# Reading a Mixed Greasy and Charged Surface: An Antibody Against ThiS

How does a binder grip a surface where oily side chains sit among charged ones of both signs? Greasy groups want to be covered, while charged groups want a partner of opposite sign and suffer beside a like one. A side chain that serves one neighbor can easily offend the next.

That is the problem posed by this patch of the sulfur carrier protein ThiS from Hyphomicrobiales, a small protein that carries sulfur for thiamine synthesis. The binder is an antibody Fv, with one heavy and one light variable domain. Every verdict on binding here is a computed estimate, and the structures are modelled too; nothing has been measured.

Target sequence: MALTVNGERRSLHARTPRELLAELELEGEFFAIAVNRRVITKARWNEAVLRDGDSVEIVTPRQGG

Starting design, heavy then light: VH: QVQLVQSGAEVKKPGASVKVSCKASGYKFSKKFIHWVRQAPGQRLEWMGDIAILLNQPGYNQKFKGRVTITRDTSASTAYMELSSLRSEDTAVYYCARGFSGGFDSWGQGTLVTVSS VL: DIVMTQSPLSLPVTPGEPASISCRSRQSVDPDDDDTYFAWYLQKPGQSPQLLIYKISNRASGVPDRFSGSGSGTDFTLKISRVEAEDVGVYYCFQSTPDLTTFGGGTKLEIK

A model of the two together, with the target as the first chain:
């Protein structure tokens, strides 16, 4: 599956936001995730479906201070 | 054997800038965040900010907004923290630390930055 | 603004005796919440901080089982069942949430 993550194209196997964090080995940090400019709440990270060509933005909320 | 090795001590005048480096080894550098924490003499530890190495995405404590820039060079397995417009109260030991489960499991040796006129 | 309060500030202990350090957060922390991280660090004299306890009660790698962490809500405790000379240093509690990353003021443990 080809995803764009924070502007970089990646070949990944993840099908959900939770799997994406695990595949990127980003577990244990705080994140906010948007897929195609829509924020995916943490409650939906195990259920929301990532599709080939999706644009994903991963940000750390601590940036706001 | 995770190691974070920081650049050496610095002496600066007020108004100058300092850039501290943190070279990581013993793990895949892109997999973890690097955080920056400082400790002024006799003071508590204070979180300054971090960077998601894989994502090239820094985050900052609002207290330091506009004065701190956190970057990385993945080919050198090195993170950097630059603090500008230095004041005497910025005299502190600056640590880098590797993110782990919301906290920090490995710490650099610290870099003393002394700001004096 | 004070977010975390540690007590006591100074803790003289006879070797072999237990020690207990308290940390109170201004805001309640749910131990079942994936976004709530509470930890304890030890900074030995002249050294960098080291992780002792993460996620309230988990010992970090290499930390002796005489160290234990507990707590919920706003109140957290680090216990040392039998203090040894190597335990001297300053203990910091630490809280991290999406909106807040902060350390407590520290508790200096000394051998008396």
């Amino acid at each position: 599956m080809a995803l764009t993550v924070n502007g970089e194209r990646r070949s990944l196997h993840a099908r959900t936001p939770r799997e994406l964090l695990a595949e990127l080995e980003l577990e244990g940090e705080f994140f906010a995730i948007a897929v195609n400019r829509r924020v995916i709440t943490k409650a939906r990270w195990n259920e929301a479906v990532l599709r080939d060509g999706d644009s994903v933005e991963i940000v750390t909320p601590r940036q706001g201070g | 054997q995770v190691q974070l090795v920081q650049s050496g001590a610095e002496v600066k005048k007020p108004g100058a800038s300092v850039k501290v480096s943190c070279k990581a080894s013993g793990y895949k550098f892109s997999k973890k965040f690097i955080h920056w924490v400082r400790q002024a003499p006799g003071q508590r530890l204070e979180w300054m900010g971090d960077i998601a190495i894989l994502l090239n995405q820094p985050g900052y404590n609002q207290k330091f907004k506009g004065r701190v820039t956190i970057t990385r060079d993945t080919s050198a397995s090195t993170a950097y923290m630059e603090l500008s417009s230095l004041r005497s109260e910025d005299t502190a030991v600056y640590y880098c630390a590797r993110g782990f489960s919301g906290g920090f499991d490995s710490w650099g040796q610290g870099t003393l930055v002394t700001v004096s006129s | 603004d004070i977010v975390m309060t540690q007590s006591p500030l100074s803790l003289p202990v006879t070797p072999g005796e237990p020690a207990s350090i308290s940390c109170r957060s201004r805001q309640s922390v749910d131990p079942d919440d994936d976004d709530t991280y509470f930890a304890w660090y030890l900074q030995k004299p002249g050294q960098s901080p080291q992780l002792l306890i993460y996620k309230i009660s988990n010992r970090a790698s290499g930390v002796p089982d005489r160290f234990s962490g507990s707590g919920s809500g706003t109140d957290f405790t680090l216990k040392i069942s039998r203090v040894e000379a190597e335990d001297v240093g300053v203990y910091y509690c630490f809280q991290s949430t999406p909106d807040l990353t902060t350390f407590g003021g520290g508790t200096k443990l000394e051998i008396k």

Residues are numbered sequentially along each chain as shown. In the starting model, heavy F33 and L55 cover the target's L26, light Y37 covers its F30, and light D35 pairs with its K42. Each trial below changes the working design, meaning the best one so far.

## The first heavy loop

Trial 1 asks about heavy K32, in CDR-H1, which has no steady contact with the target. What happens with the substitution K32→P, which swaps a long, charged side chain for a compact, rigid one?

Prediction: the substitution is favored by the calculation, and P32 joins the working design. P32 itself only grazes the target's E25. Next to it, heavy K31 gives up a salt bridge with E25 but gains an H-bond to the backbone of E23 and packs against L24. Proline's stiffness may help settle this loop, though its own contacts explain little.

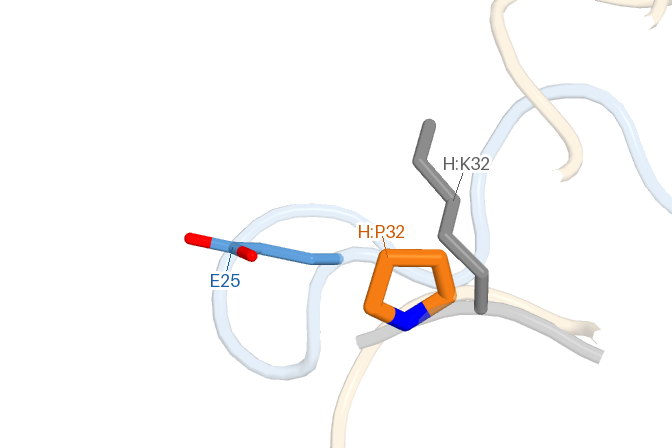
Heavy K32→P near the target's E25, with the old side chain in gray, the new one in orange and the target in blue. Here and below, any dashes link polar atoms that lie close in one sampled model; a bond that most other predictions lack is treated as absent in the text.

## The third light loop

Trial 2 moves to light P98, in CDR-L3. It packs on the target's F30 and P61, and its backbone H-bonds to R62. Could P98→E use the positive charge of R62 nearby?

Prediction: binding is expected to weaken, so P98 stays. E98 still packs on F30 and P61, but the backbone H-bond to R62 is gone and no salt bridge replaces it. Light D35 also loses its salt bridge with K42. The likely reason is that the acid brings a charge without finding a partner for it.

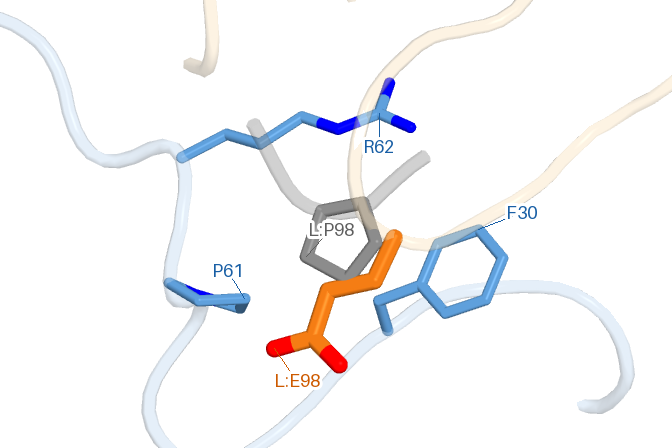
Light P98→E beside the target's F30, P61 and R62.

Trial 3 stays in this loop with light L100, which makes only slight contact with the target's R62. Does L100→T, smaller and more polar, matter at such a marginal spot?

Prediction: the effect is negative, and L100 is kept. T100 touches R62 just as lightly. The visible losses are elsewhere: light D34 drops its salt bridge with R18, and light D35 drops the one with K42. Why a change here should disturb them is not clear from the contacts.

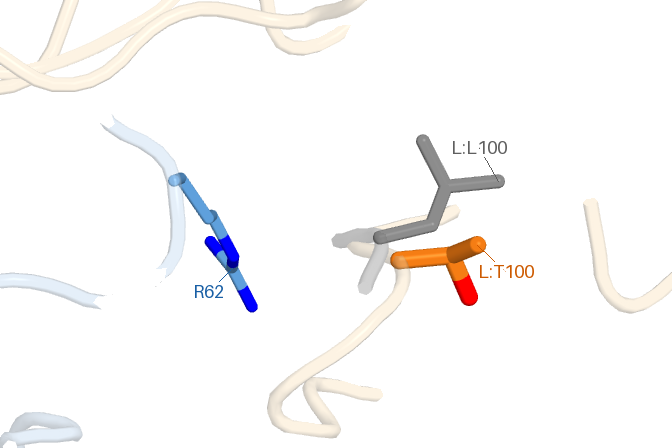
Light L100→T near the target's R62.

## The second heavy loop

Trial 4 turns to CDR-H2 with two substitutions at once, heavy A52→F/L54→I. A52 just brushes the target's T60, while L54 packs on R10 and L24. Is there room for a large ring at 52 and a reshaped greasy group at 54?

Prediction: the pair is strongly disfavored, and the working design is unchanged. The model offers no placement reliable enough to read new contacts from. The bulk of F52 may crowd the interface, but the two substitutions are not separated, so neither can be blamed alone.

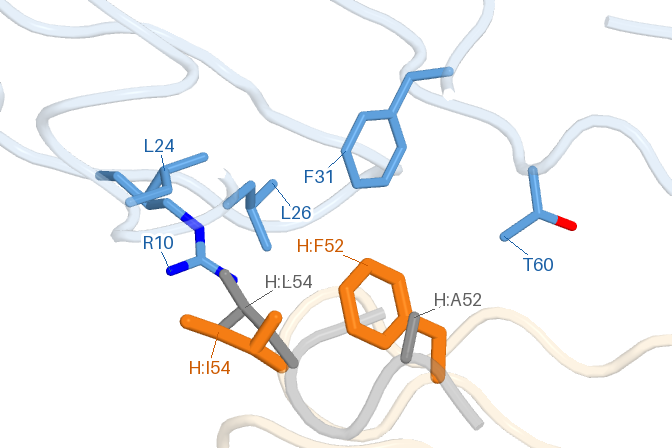
Heavy A52→F and L54→I near the target's R10, L24, L26, F31 and T60.

Trial 5 tests heavy L54 by itself. With the same packing on R10 and L24 at stake, can L54→N replace grease with a polar group?

Prediction: the modelled interaction gets weaker, and L54 remains. Again the complex is not placed with confidence, so the new contacts are unknown. A plausible reason is that polar asparagine is a poorer cover for L24 than leucine.

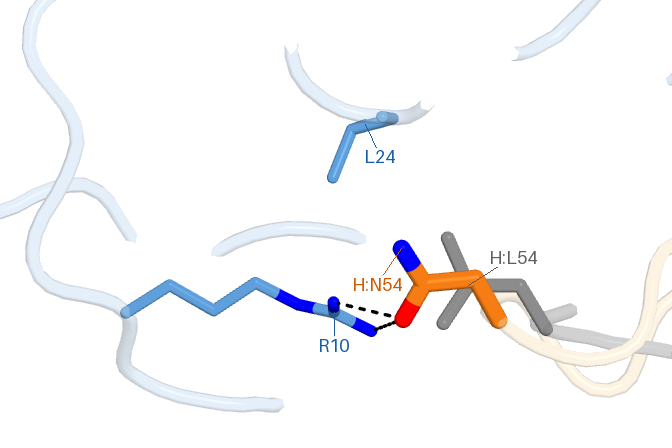
Heavy L54→N by the target's R10 and L24.

Trial 6 combines heavy L55→W with light P98→E, the latter already seen alone. L55 packs on the target's I58; P98 packs on F30 and P61, with its backbone H-bond to R62. What does a broad aromatic ring do here, in company with that acid?

Prediction: the pair strengthens binding, and both substitutions are carried forward. W55 now packs on V5, N6, L24, L26 and I58, while E98 keeps F30 but loses P61 and the H-bond. Since E98 alone was disfavored in the same background, the gain points to W55, probably through its larger greasy surface. W55 without E98 remains untested.

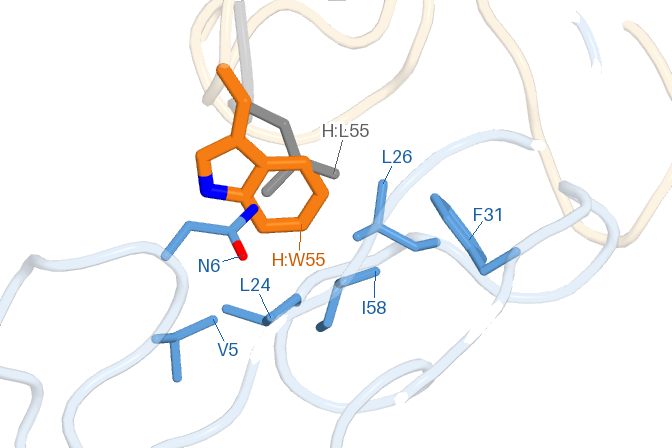
Heavy L55→W among the target's V5, N6, L24, L26, F31 and I58.

Trial 7 pairs heavy P32→E with heavy Q57→A. P32 lightly touches the target's E25; Q57 H-bonds to the backbone of I58 and T60 and to the T60 side chain. What follows when an acid arrives at 32 and 57 is cut back to a methyl group?

Prediction: the effect is negative, and large, so neither is kept. No trustworthy placement emerges. E32 would bring negative charge toward E25, and A57 cannot make side-chain H-bonds; either could contribute, and the trial does not say which matters more.

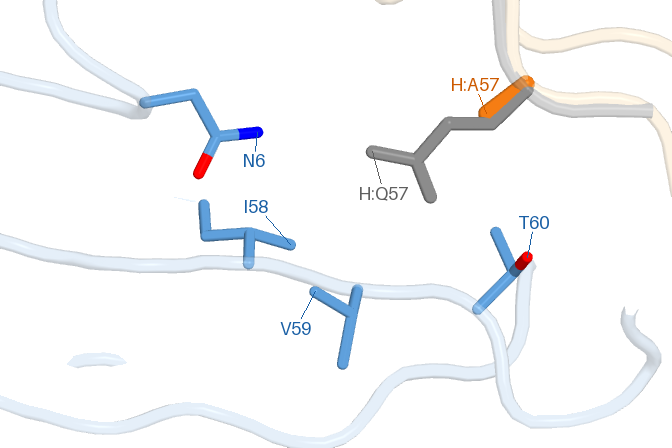
Heavy Q57→A, laid onto the earlier design's pose, near the target's N6, I58, V59 and T60.

Trial 8 looks at heavy D50, an acid that sits uneasily close to the target's E29. Does D50→E, with the same charge on a longer arm, change matters?

Prediction: the calculation sees no clear difference, and D50 stays. E50 reaches a salt bridge with R62 but is still near E29. Heavy W55 meanwhile loses its packing on L24. A gain with one charged neighbor may simply be offset by the remaining repulsion and that loss.

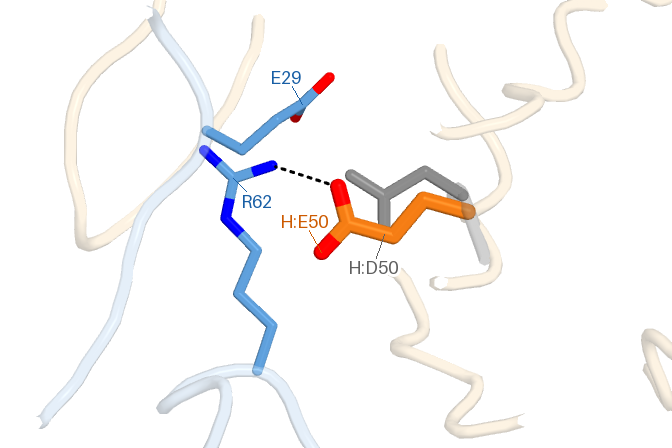
Heavy D50→E between the target's E29 and R62.

## Around F30 and the E23–E25 edge

Trial 9 returns to CDR-L3, where light S96 packs on the target's F30. What might S96→K, a long and positively charged replacement, find there?

Prediction: the modelled interaction gets stronger, and K96 enters the working design. It keeps the packing on F30 and adds a salt bridge with E29 and an H-bond to the backbone of G28. Opposite charge, with enough length to reach it, is the likely reason.

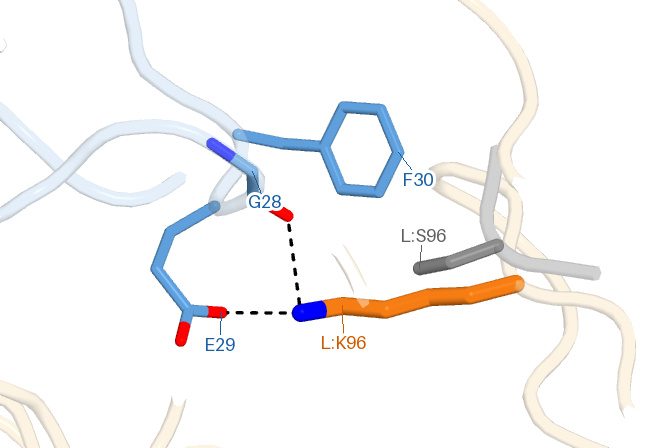
Light S96→K near the target's G28, E29 and F30.

Trial 10 joins heavy K31→L with heavy P58→T. K31 H-bonds to the backbone of the target's E23 and packs on L24 and E25; P58 has no steady contact. Can the loop do without the lysine's charge?

Prediction: binding is about the same, so the working design stands. L31 still packs on L24 and E25 but loses the H-bond, and T58 finds no steady contact either. Leucine's greasy fit may compensate for the lost polar contact, though the two substitutions are not told apart.

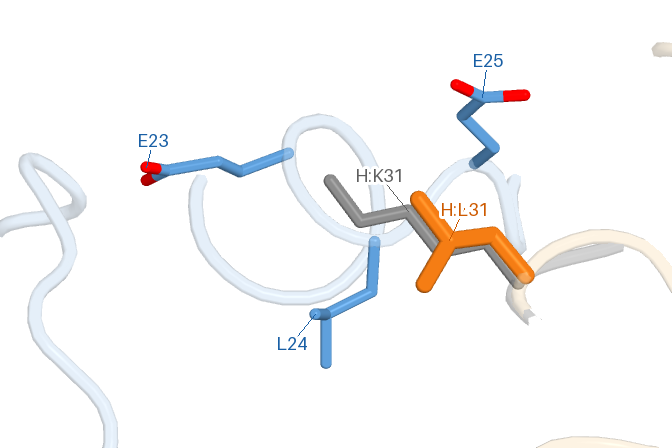
Heavy K31→L near the target's E23, L24 and E25.

Trial 11 probes light K96 again, with its salt bridge to the target's E29, its H-bond to the backbone of G28 and its packing on F30. Is the greasy contact enough by itself, as K96→V would require?

Prediction: V96 is predicted to weaken binding by a wide margin, and K96 is retained. Valine still packs on F30, but both polar contacts vanish. That fits the idea that lysine's charge and reach matter here, beyond covering the ring.

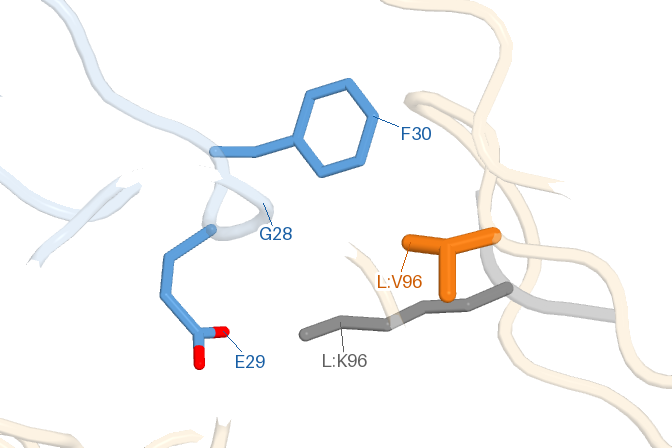
Light K96→V near the target's G28, E29 and F30.

## The second heavy loop and the first light loop

Trial 12 makes the double substitution heavy Q57→Y/P58→T. Q57 packs on the target's T60 and H-bonds to its side chain and backbone; P58 touches nothing steadily. Can an aromatic ring and a small polar group do more along this strand?

Prediction: the effect is positive, and both are carried forward. Y57 packs on V59, T60 and G65 and H-bonds to the backbone of I58. T58 H-bonds to the backbone of G64 through both its side chain and its own backbone. Tyrosine can pair greasy cover with a polar contact, but this trial alone cannot divide the credit.

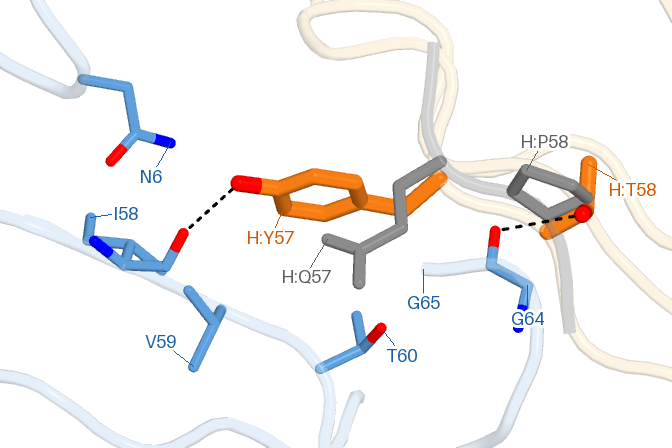
Heavy Q57→Y and P58→T near the target's N6, I58, V59, T60, G64 and G65.

Trial 13 helps divide it. Heavy T58 holds those two H-bonds to the target's G64; what does T58→P, which restores the earlier residue, cost with Y57 in place?

Prediction: there is no clear change, and T58 stays. P58 has no steady contact, and Y57 also loses its H-bond to I58 and its packing on V59. The contacts do not explain why so much loss costs so little. Still, the result suggests that Y57, rather than T58, brings most of the previous gain.

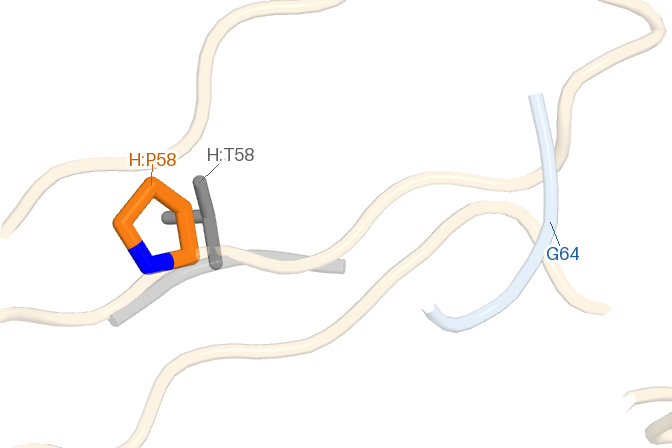
Heavy T58→P near the target's G64.

Trial 14 couples heavy L54→K with light Y37→F, in CDR-L1. L54 packs on the target's R10; Y37 packs on G28 and F30. Will a charge at 54 and a ring without its hydroxyl at 37 be tolerated?

Prediction: the pair is heavily disfavored, and neither is kept. K54 barely reaches E25 and no longer covers R10, while F37 packs on G28 but not F30. Placing lysine near like-charged R10 is a likely handicap, but the share due to F37 is unknown.

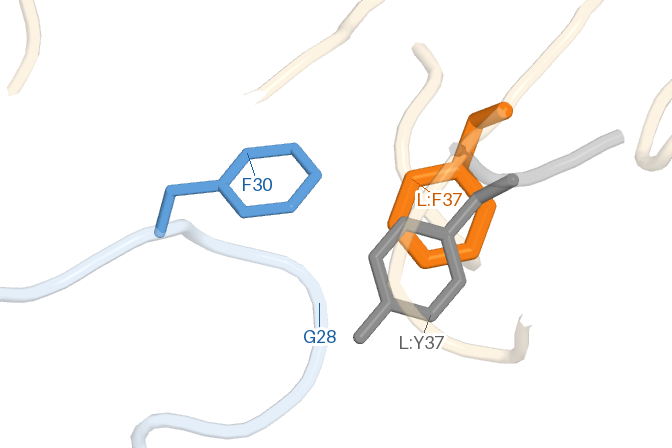
Light Y37→F near the target's G28 and F30.

Trial 15 tries position 54 alone once more. Heavy L54 packs on R10; might L54→R do better by reaching for the acids nearby?

Prediction: binding is expected to weaken greatly, and L54 stays. R54 does form a salt bridge with E25, yet the whole pose shifts. Heavy K31 loses its H-bond to the backbone of E23 and its packing on L24. One new charge pair apparently does not repay that disruption.

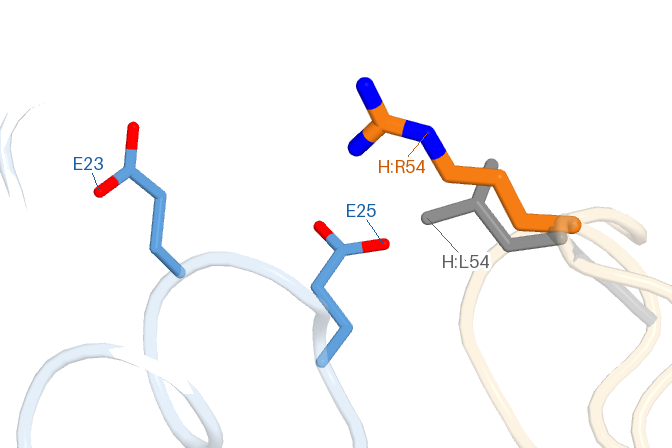
Heavy L54→R near the target's E23 and E25, with the old binder laid onto the new pose.

## The design that remains

The overall best is the working design from trial 12, carrying heavy K32→P, L55→W, Q57→Y and P58→T with light S96→K and P98→E. Its predicted improvement over the start is large, and its modelled interface is confident.

Final design, heavy then light: VH: QVQLVQSGAEVKKPGASVKVSCKASGYKFSKPFIHWVRQAPGQRLEWMGDIAILWNYTGYNQKFKGRVTITRDTSASTAYMELSSLRSEDTAVYYCARGFSGGFDSWGQGTLVTVSS VL: DIVMTQSPLSLPVTPGEPASISCRSRQSVDPDDDDTYFAWYLQKPGQSPQLLIYKISNRASGVPDRFSGSGSGTDFTLKISRVEAEDVGVYYCFQKTEDLTTFGGGTKLEIK

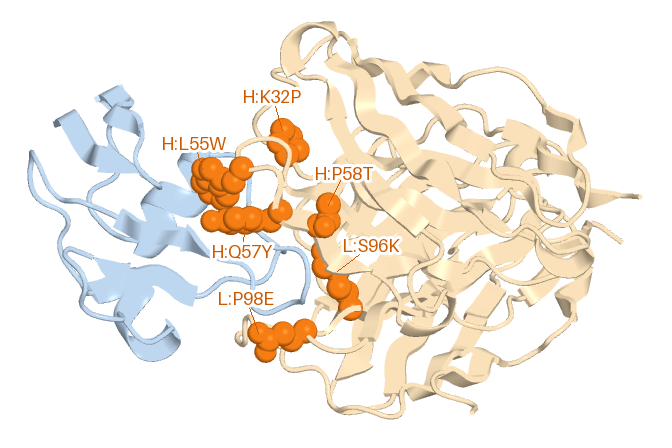
The whole final complex, with the target in pale blue, the binder in pale orange and the side chains that differ from the start as orange spheres.

## What this target wants from a binder

The predictions favor broad, greasy cover from the second heavy loop. Position 55 wants a large aromatic, and W55 spreads over N6, L24, L26 and I58. Position 57 appears to want one too, with Y57 lying along V59 and T60. Position 54 wants leucine: asparagine and arginine are each disfavored alone, and isoleucine and lysine fare badly in pairs. A salt bridge to E25 does not rescue arginine there.

On the light chain, position 96 wants a long, positive side chain that can meet E29 while packing on F30. Serine does less well, and valine much less. L100 is better left alone than made threonine, and Y37 is best kept until F37 is tested by itself. E98 is a passenger to treat with care: it is disfavored alone, accepted beside W55, and never changed back.

Elsewhere the choice is looser. Position 32 favors proline over lysine, while an acid there is suspect but untested alone. Position 50 accepts either acid, position 58 either threonine or proline, and position 31 perhaps leucine as well as lysine. Above all, the predictions advise against trading greasy cover for polarity at 54, or giving up the charge that answers E29.